The target is UPF0305 protein MmarC5_1148 from Methanococcus maripaludis.

Target sequence: MIVMNSKELFKNLKEKARDYPVSDLIKVKYYFDREMKIVLKKYRENFVYSYFGLFYETLMEIKNKSESEIPTFDLDEVEIQKLNERIDFVSLELKTEKGREEIITLEKIVYPYLVFISKKPLHHLSLRFPGGNTIIEKKGIYFCPIRDAQENDLGICEFCCCKDYTDLY

Starting minibinder: MKFDREDFSREEAREFMEKSQAVVDVIEEKEEEAEKEGDEEGAKYYRDLEEEVVKVVDAFFIDVVRPRNFR

Co-folded model of the target and the binder:
């Protein structure tokens, strides 16, 4: 098992973020715009803002943050690999859709940063999930309204720092 | 969990959501008609009906659509 330093991961992610083309980011935006057809109209504006906003804001944060701002700690490279493999696996049935490869590449930059470095939620705090609930922060701990629904799926929720809503208080 | 993701292909899930929006649109049209006629009781009925339909659609989205399309 190979141990990776947090600064080494950050340096790698920062290089990838700098190399990520604006044109690919535009393709990602178009992907979310197209996917809004499968979202009830009442949720669409918030969904586009929140899903694209998470990627855009996190990408900019990675670009602007210096390595010296990253605390030094050991990471398990096996856990990083598990996350990247999960991103690939969940996306298998969608490989042929426009913008999907660009999203997968972006996810492999943004999600490892959120999971292993910043330790922040994998959804934007402004996202109103269907039913109207949002991620809630209390005393530095994040609670997600849909975590129970996703924890046993092949999604990415098992890597997310959020706790279940049922754990509030 | 109301819906099993494995029961629905990606195309079937898209169709479910599109048809759900069409149902919601019809209900909203009936609410608007009731409001224009001053039928406050009828308008409330259709608002409540929309809420019930949306609850089911929300469950489908959370269980089936979001994991595949949005994470």
């Amino acid at each position: 098992m190979i141990v990776m330093n947090s600064k080494e991961l950050f340096k790698n992610l920062k290089e990838k973020a700098r190399d990520y083309p604006v044109s690919d980011l535009i393709k990602v935006k178009y992907y979310f715009d197209r996917e809004m057809k499968i979202v009830l109209k009442k949720y669409r504006e918030n969904f586009v803002y929140s899903y694209f906003g998470l990627f855009y804001e996190t990408l900019m944060e990675i670009k602007n943050k210096s390595e010296s701002e990253i605390p030094t700690f050991d990471l398990d490279e096996v856990e990083i690999q598990k996350l990247n493999e999960r991103i690939d696996f969940v996306s298998l049935e969608l490989k042929t859709e426009k913008g999907r490869e660009e999203i997968i590449t972006l996810e492999k930059i943004v999600y490892p940063y959120l999971v292993f470095i910043s330790k922040k939620p994998l959804h934007h705090l402004s996202l109103r999930f269907p039913g109207g609930n949002t991620i809630i922060e209390k005393k530095g701990i994040y609670f997600c309204p849909i975590r129970d629904a996703q924890e046993n799926d092949l999604g990415i929720c098992e890597f997310c720092c959020c706790k279940d809503y049922t754990d509030l208080y | 969990m109301k819906f099993d993701r494995e029961d629905f292909s990606r195309e079937e899930a898209r169709e479910f959501m599109e048809k759900s929006q069409a149902v919601v649109d019809v209900i909203e049209e009936k609410e608007e008609e009731a409001e224009k006629e001053g039928d406050e009781e009828g308008a409330k009925y259709y608002r409540d009906l929309e809420e019930e339909v949306v609850k089911v659609v929300d469950a489908f989205f959370i269980d089936v659509v979001r994991p595949r399309n949005f994470r």

All structures and outcomes here are computed predictions, not laboratory measurements.

What does D58V/R71I do to the starting binder? Predicted affinity falls sharply. In the parent, binder Asp58 hydrogen-bonds to target Tyr43 and the Gly131 backbone, while binder Arg71 forms a salt bridge with target Glu107. Neither new side chain can make such bonds, but the variant cannot be placed reliably, so this explanation is an inference. The starting design remains the parent until a variant outperforms it.

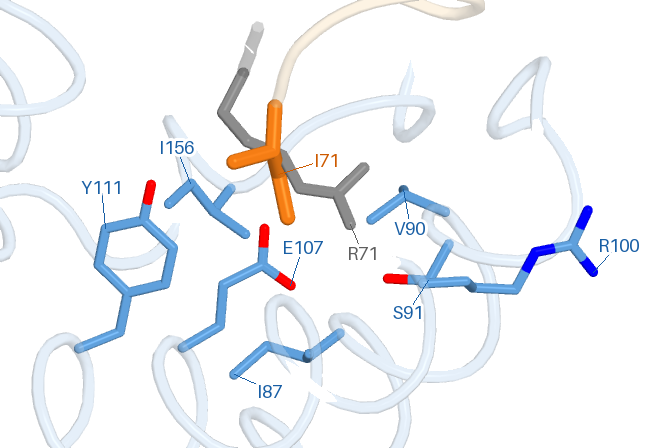
R71I, with the old side chain gray, the new one orange, and target residues including Ser91, Glu107 and Tyr111 blue. Throughout, dashed lines are the polar contacts of just the one model drawn; the text follows the consensus of the predictions, so the two can differ.

How does F61Y/V65S, in the binder's second helix, fare? It underperforms in silico. Phe61 rests against target Val39, Phe47 and Pro130, whereas tyrosine exchanges Phe47 for Ile38. Binder Ser65 only grazes target Ile38, which valine packed against. Both substitutions bring a hydroxyl to a greasy surface, probably a poor match.

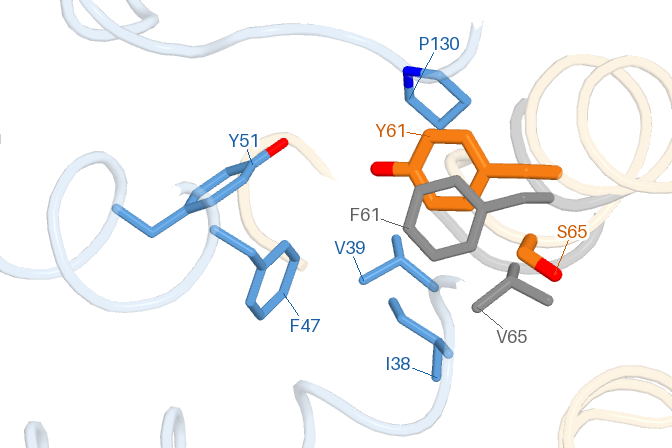
F61Y/V65S beside target Ile38, Val39, Phe47 and Pro130.

What follows from D63W/R66I/R71L? The set is predicted to be tolerated, with no clear change, and is not kept. Binder Trp63 reaches target Ala149, and binder Ile66 touches target Phe129 as well as Ile146. At the binder's tip, Leu71 retains some packing but loses the salt bridge to target Glu107. Gains and losses may cancel.

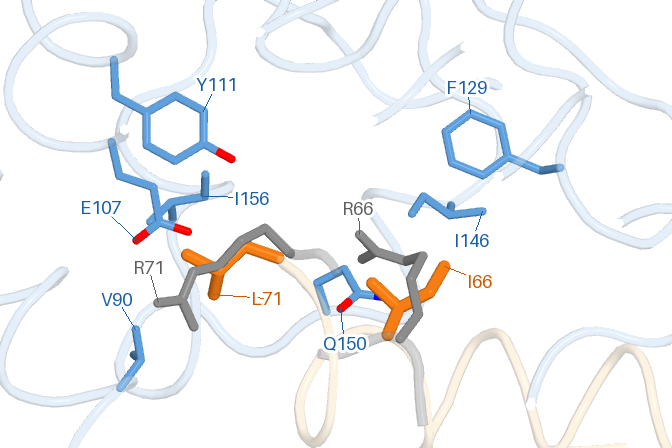
R71L and R66I with target Val90, Glu107, Phe129 and Ile146.

How does the binder respond to R14K/M17F/V65I? Predicted affinity decreases. In its first helix, Phe17 spreads across target residues Lys37 to Leu40, where methionine met only Ile38, but binder Lys14 lacks arginine's salt bridge to target Glu35. Binder Ile65 still meets target Ile38. The wider packing may not repay the lost charge pair.

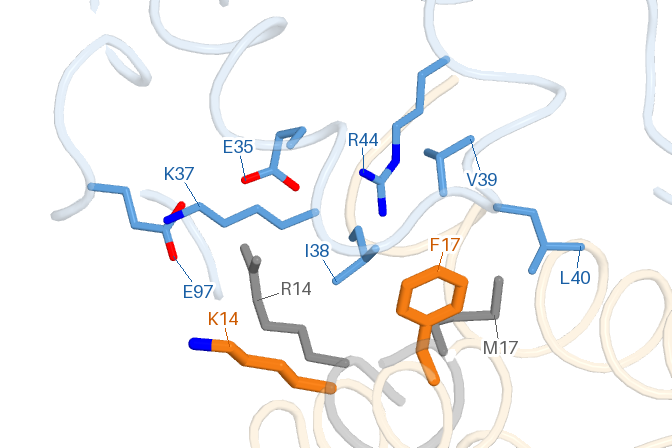
M17F and R14K near target Glu35, Lys37, Ile38 and Leu40.

What is the effect of D25F/F70R? The pair is computed to be strongly unfavorable, and no dependable pose emerges. In the parent, Asp25 pairs with target Lys41, and binder Phe70 nestles among target Phe32, Met36, Ile38, Val39 and Tyr51. Putting a charge in that nonpolar pocket is plausibly costly, as is removing the salt bridge.

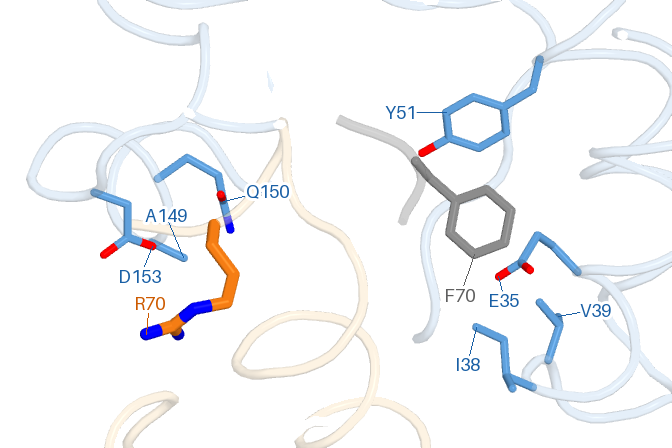
F70R, laid onto the parent's pose, with target Glu35, Ile38, Val39 and Tyr51.

Where does V54Y/R68E/F70I lead? Predicted affinity falls. The binder shifts, its Tyr54 adding target Lys42 and its Glu68 reaching target Gly155 and Cys157. Binder Ile70 touches target Met36, Phe47 and Tyr51 but gives up Phe32, Ile38 and Val39, suggesting that it fills the pocket less well than the ring.

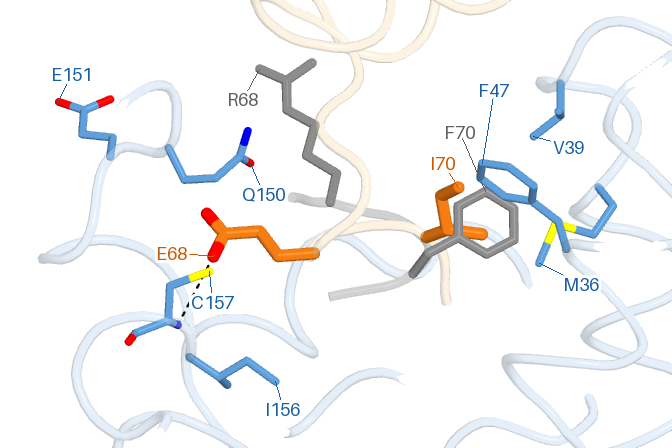
F70I and R68E with target Met36, Phe47 and Cys157.

How does R66I/F70Y/R71H compare with the parent? It underperforms in silico. Binder Tyr70 holds no stable contact, and His71 only brushes target Glu107 and Tyr111. Since R66I appeared in a tolerated set, suspicion falls on the other two substitutions: the pocket may not accept even an added hydroxyl.

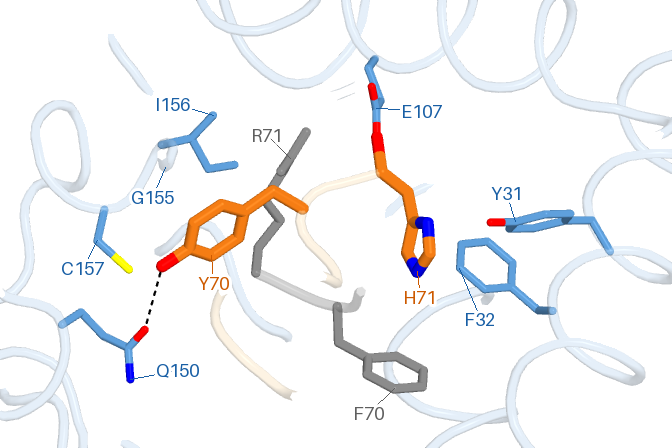
R71H and F70Y, with the old binder laid onto the new pose, near target Phe32, Glu107 and Ile156.

What happens with R10I/V65E/R71W? The combination is predicted to be damaging. Binder Ile10 loses the salt bridge to target Glu97, and binder Glu65 sets a charge against target Ile38. The pose moves, and binder Trp71 settles on target Phe32, Met36, Ile38 and Tyr51, perhaps competing with its neighbor Phe70.

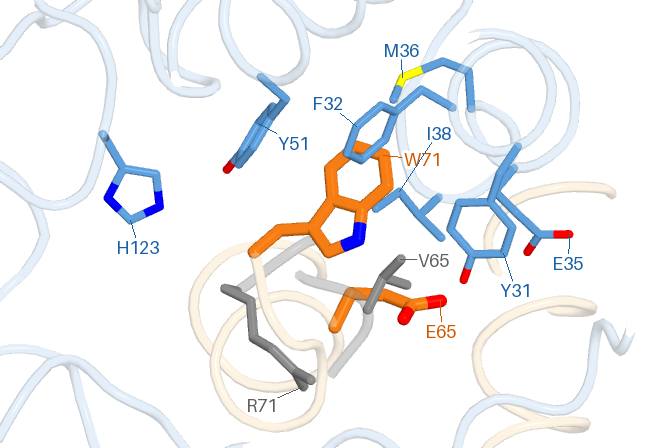
R71W and V65E among target Phe32, Met36, Ile38 and Tyr51.

What does D58E/P67L do? Predicted affinity decreases steeply. Binder Glu58 keeps the hydrogen bonds to target Tyr43 and Gly131, and binder position 67 makes little contact either way, so local contacts explain little. The longer acid or the loss of proline's backbone constraint may cause the accompanying pose shift, in which binder Phe70 and Arg71 lose some packing.

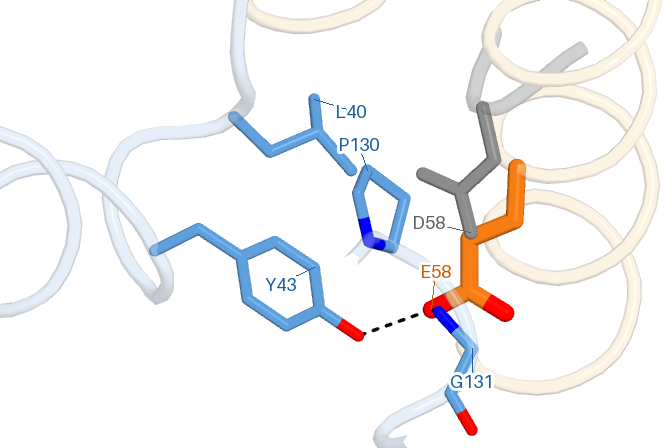
D58E beside target Tyr43, Pro130 and Gly131.

How does E18Y/D58V/D63W perform? It is computed to be unfavorable. Binder Tyr18 gains packing with target Lys37, and binder Trp63 with target Ala149 and Asn152. Binder Val58 still meets target Pro130 but cannot supply aspartate's hydrogen bonds, a loss the added aromatics apparently fail to offset.

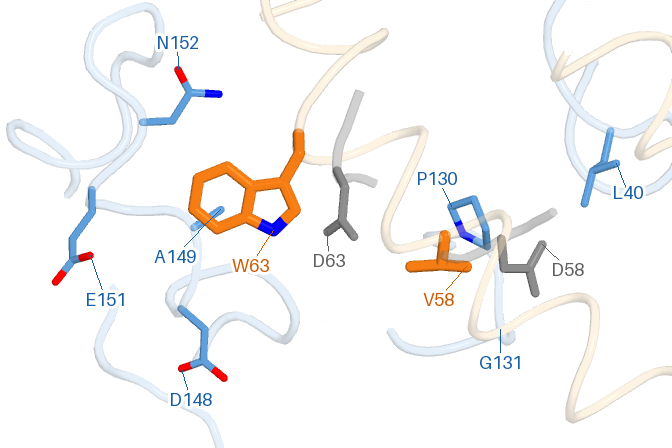
D58V and D63W with target Pro130, Gly131, Ala149 and Asn152.

And D25L/D58V? Predicted affinity falls a long way. Binder Leu25 loses touch with target Lys41, and binder Val58 again keeps only target Pro130. New polar contacts appear elsewhere, but they seem a poor replacement for those of the two aspartates.

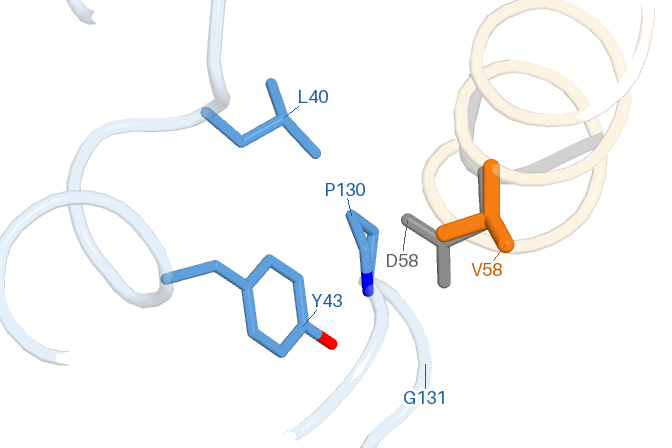
D58V near target Tyr43, Pro130 and Gly131.

What comes of R10W/E18D/R68H? Predicted affinity is essentially unchanged, and the parent stays. Binder Trp10 trades the salt bridge with target Glu97 for packing against Ile38 and Lys95. Binder positions 18 and 68 hardly engage the target before or after, which may explain their tolerance here.

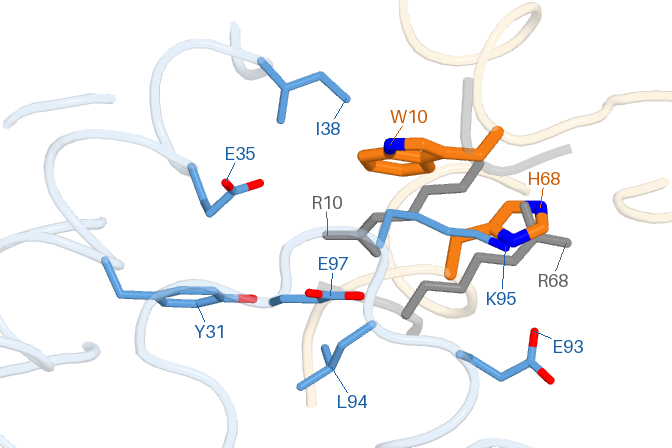
R10W and R68H with target Ile38, Glu93, Lys95 and Glu97.

How does N69M/F70I turn out? This round underperforms in silico. Binder Met69 loses asparagine's hydrogen bond to target Glu35, and binder Ile70 reaches only target Ile38 and Tyr51. An underfilled pocket is again a likely contributor, although F70I is never tested alone.

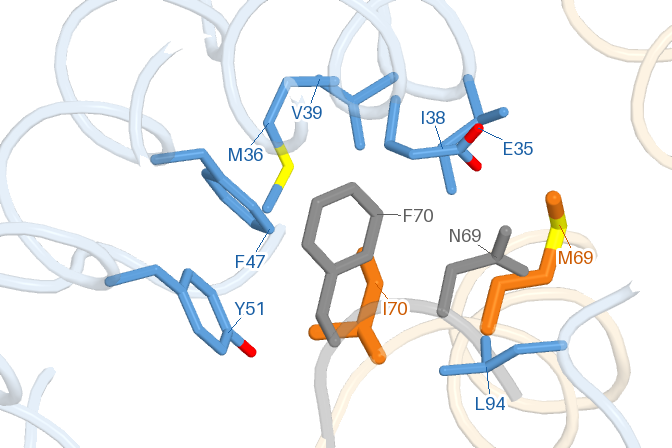
F70I and N69M beside target Glu35, Met36, Ile38 and Tyr51.

What results from Q21M/D58E/R71A? Predicted affinity decreases. Binder Met21 packs against target Ile38 and Leu40 but drops the hydrogen bond to the Lys41 backbone. Binder Glu58 gains a salt bridge to target Lys42 while losing Gly131, and binder Ala71 gives up the bonds to target Ser91 and Glu107. Any of these losses could contribute.

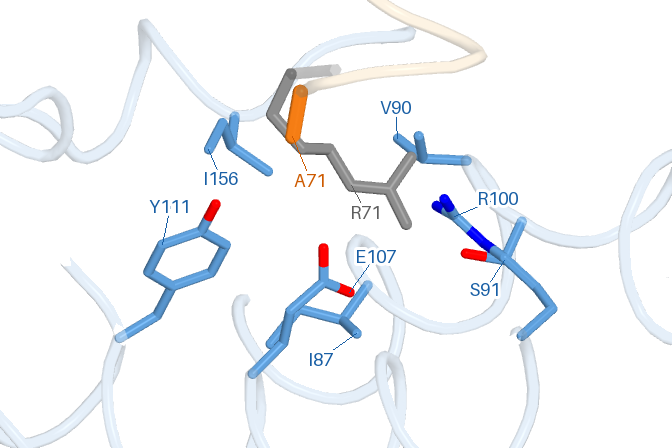
R71A with target Ser91, Glu107, Tyr111 and Ile156.

How does Q21V/R66M fare? Predicted affinity rises sharply, and this variant becomes the parent. Binder Val21 gives up glutamine's contacts with target Lys41 but stays on Leu40. Binder Val24 now joins it there, and binder Asp25 packs against target Lys41. Binder Met66 spans target Phe129 and Ile146, where arginine met only Ile146. Better nonpolar matching at both patches is a reasonable inference, though neither substitution is isolated, and isoleucine at 66 reached the same partners in sets that brought no gain.

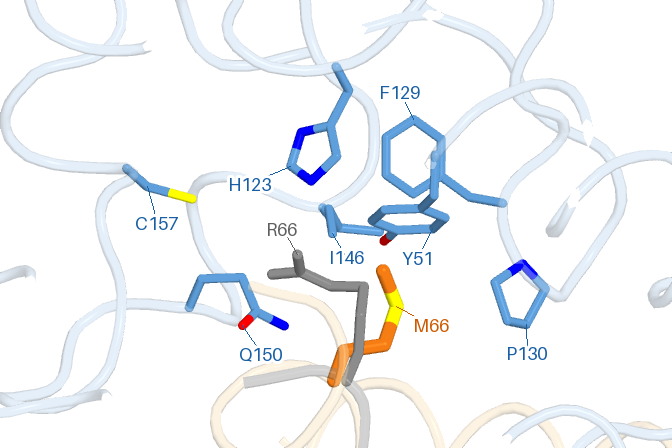
R66M near target Phe129, Pro130 and Ile146.

What does R10D/V54T/D63Q do to this parent? It outperforms the parent in silico, and all three substitutions are carried forward. Binder Asp10 exchanges the salt bridge with target Glu97 for a hydrogen bond to Ser91 and packing against Leu94, despite the like charge of Glu93 nearby. Binder Thr54 keeps target Leu40, and binder Gln63 only skims the surface. Binder Arg71 also gains hydrogen bonds to the backbone of target Arg86 and Ile87, so the benefit may be partly indirect.

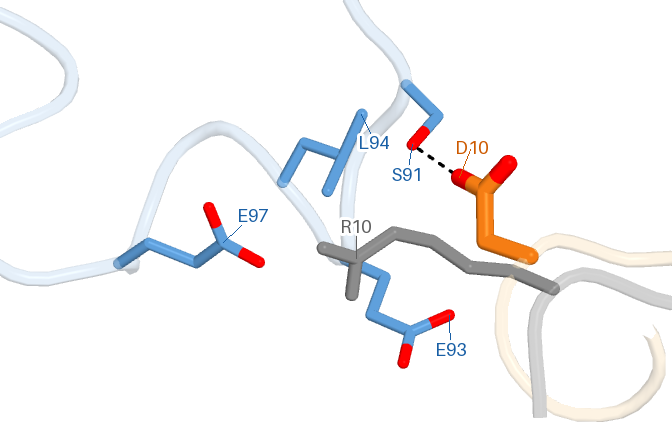
R10D among target Ser91, Glu93, Leu94 and Glu97.

What about S20A/E37A? The pair is computed to be neutral and is not adopted. Binder position 20 just grazes target Leu40 with either side chain, and binder position 37 makes no lasting contact, so there is probably little to gain or lose.

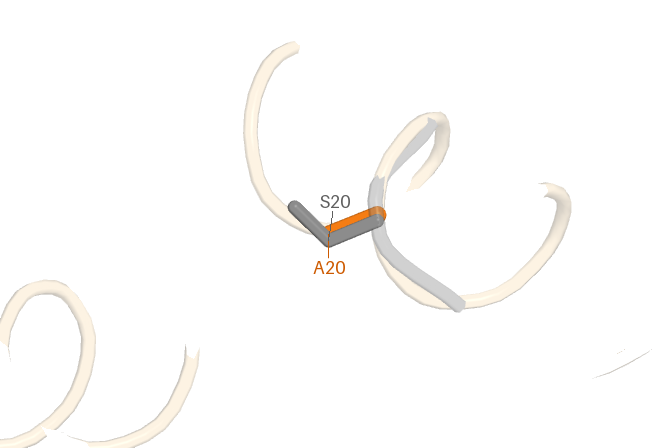
S20A, with no target residue close enough to be drawn.

What happens with R14N/D25Y/V57L? Predicted affinity falls, and the parent is retained. Binder Asn14 touches target Ile38 but loses arginine's salt bridges to Glu35 and Glu97. Binder Tyr25 abandons target Lys41, while binder Leu57 meets target Leu40 as valine did. The lost charge pairs are the likeliest cause.

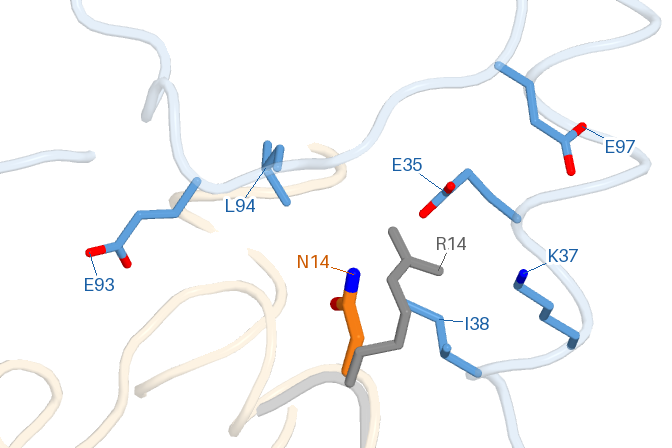
R14N near target Glu35, Lys37, Ile38 and Glu97.

The best design overall carries R10D/Q21V/V54T/D63Q/R66M. Its interface is modelled with confidence, and its predicted affinity is far above that of the start.

Final sequence: MKFDREDFSDEEAREFMEKSVAVVDVIEEKEEEAEKEGDEEGAKYYRDLEEEVTKVVDAFFIQVVMPRNFR

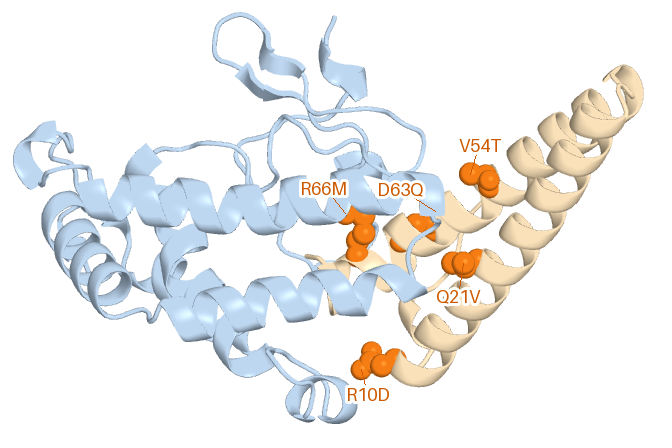
The final complex, with the target pale blue, the binder pale orange and side chains that differ from the start as orange spheres.

Because substitutions always come in groups, the preferences of single positions are inferred. The predictions favor phenylalanine at binder position 70, in the target pocket lined by Phe32, Met36 and Tyr51, and at binder position 61, against target Val39, Phe47 and Pro130. They favor compact side chains around target Leu40, supplied by binder Val21, Val24, Thr54 and Val57, along with methionine at binder position 66 over target Phe129 and Ile146.

Around that packing, they favor specific polar partners: binder Asp58 for target Tyr43 and Gly131, binder Asp25 for target Lys41, and binder Arg14 for target Glu35. Binder Arg71 suits target Glu107, although leucine is tolerated in one combination, and binder positions 10 and 63 accept varied chemistry. The predictions argue against replacing either interface phenylalanine, lengthening Asp58, or trading the binder's Asp25 and Asp58 for hydrophobic side chains, even when new contacts appear elsewhere.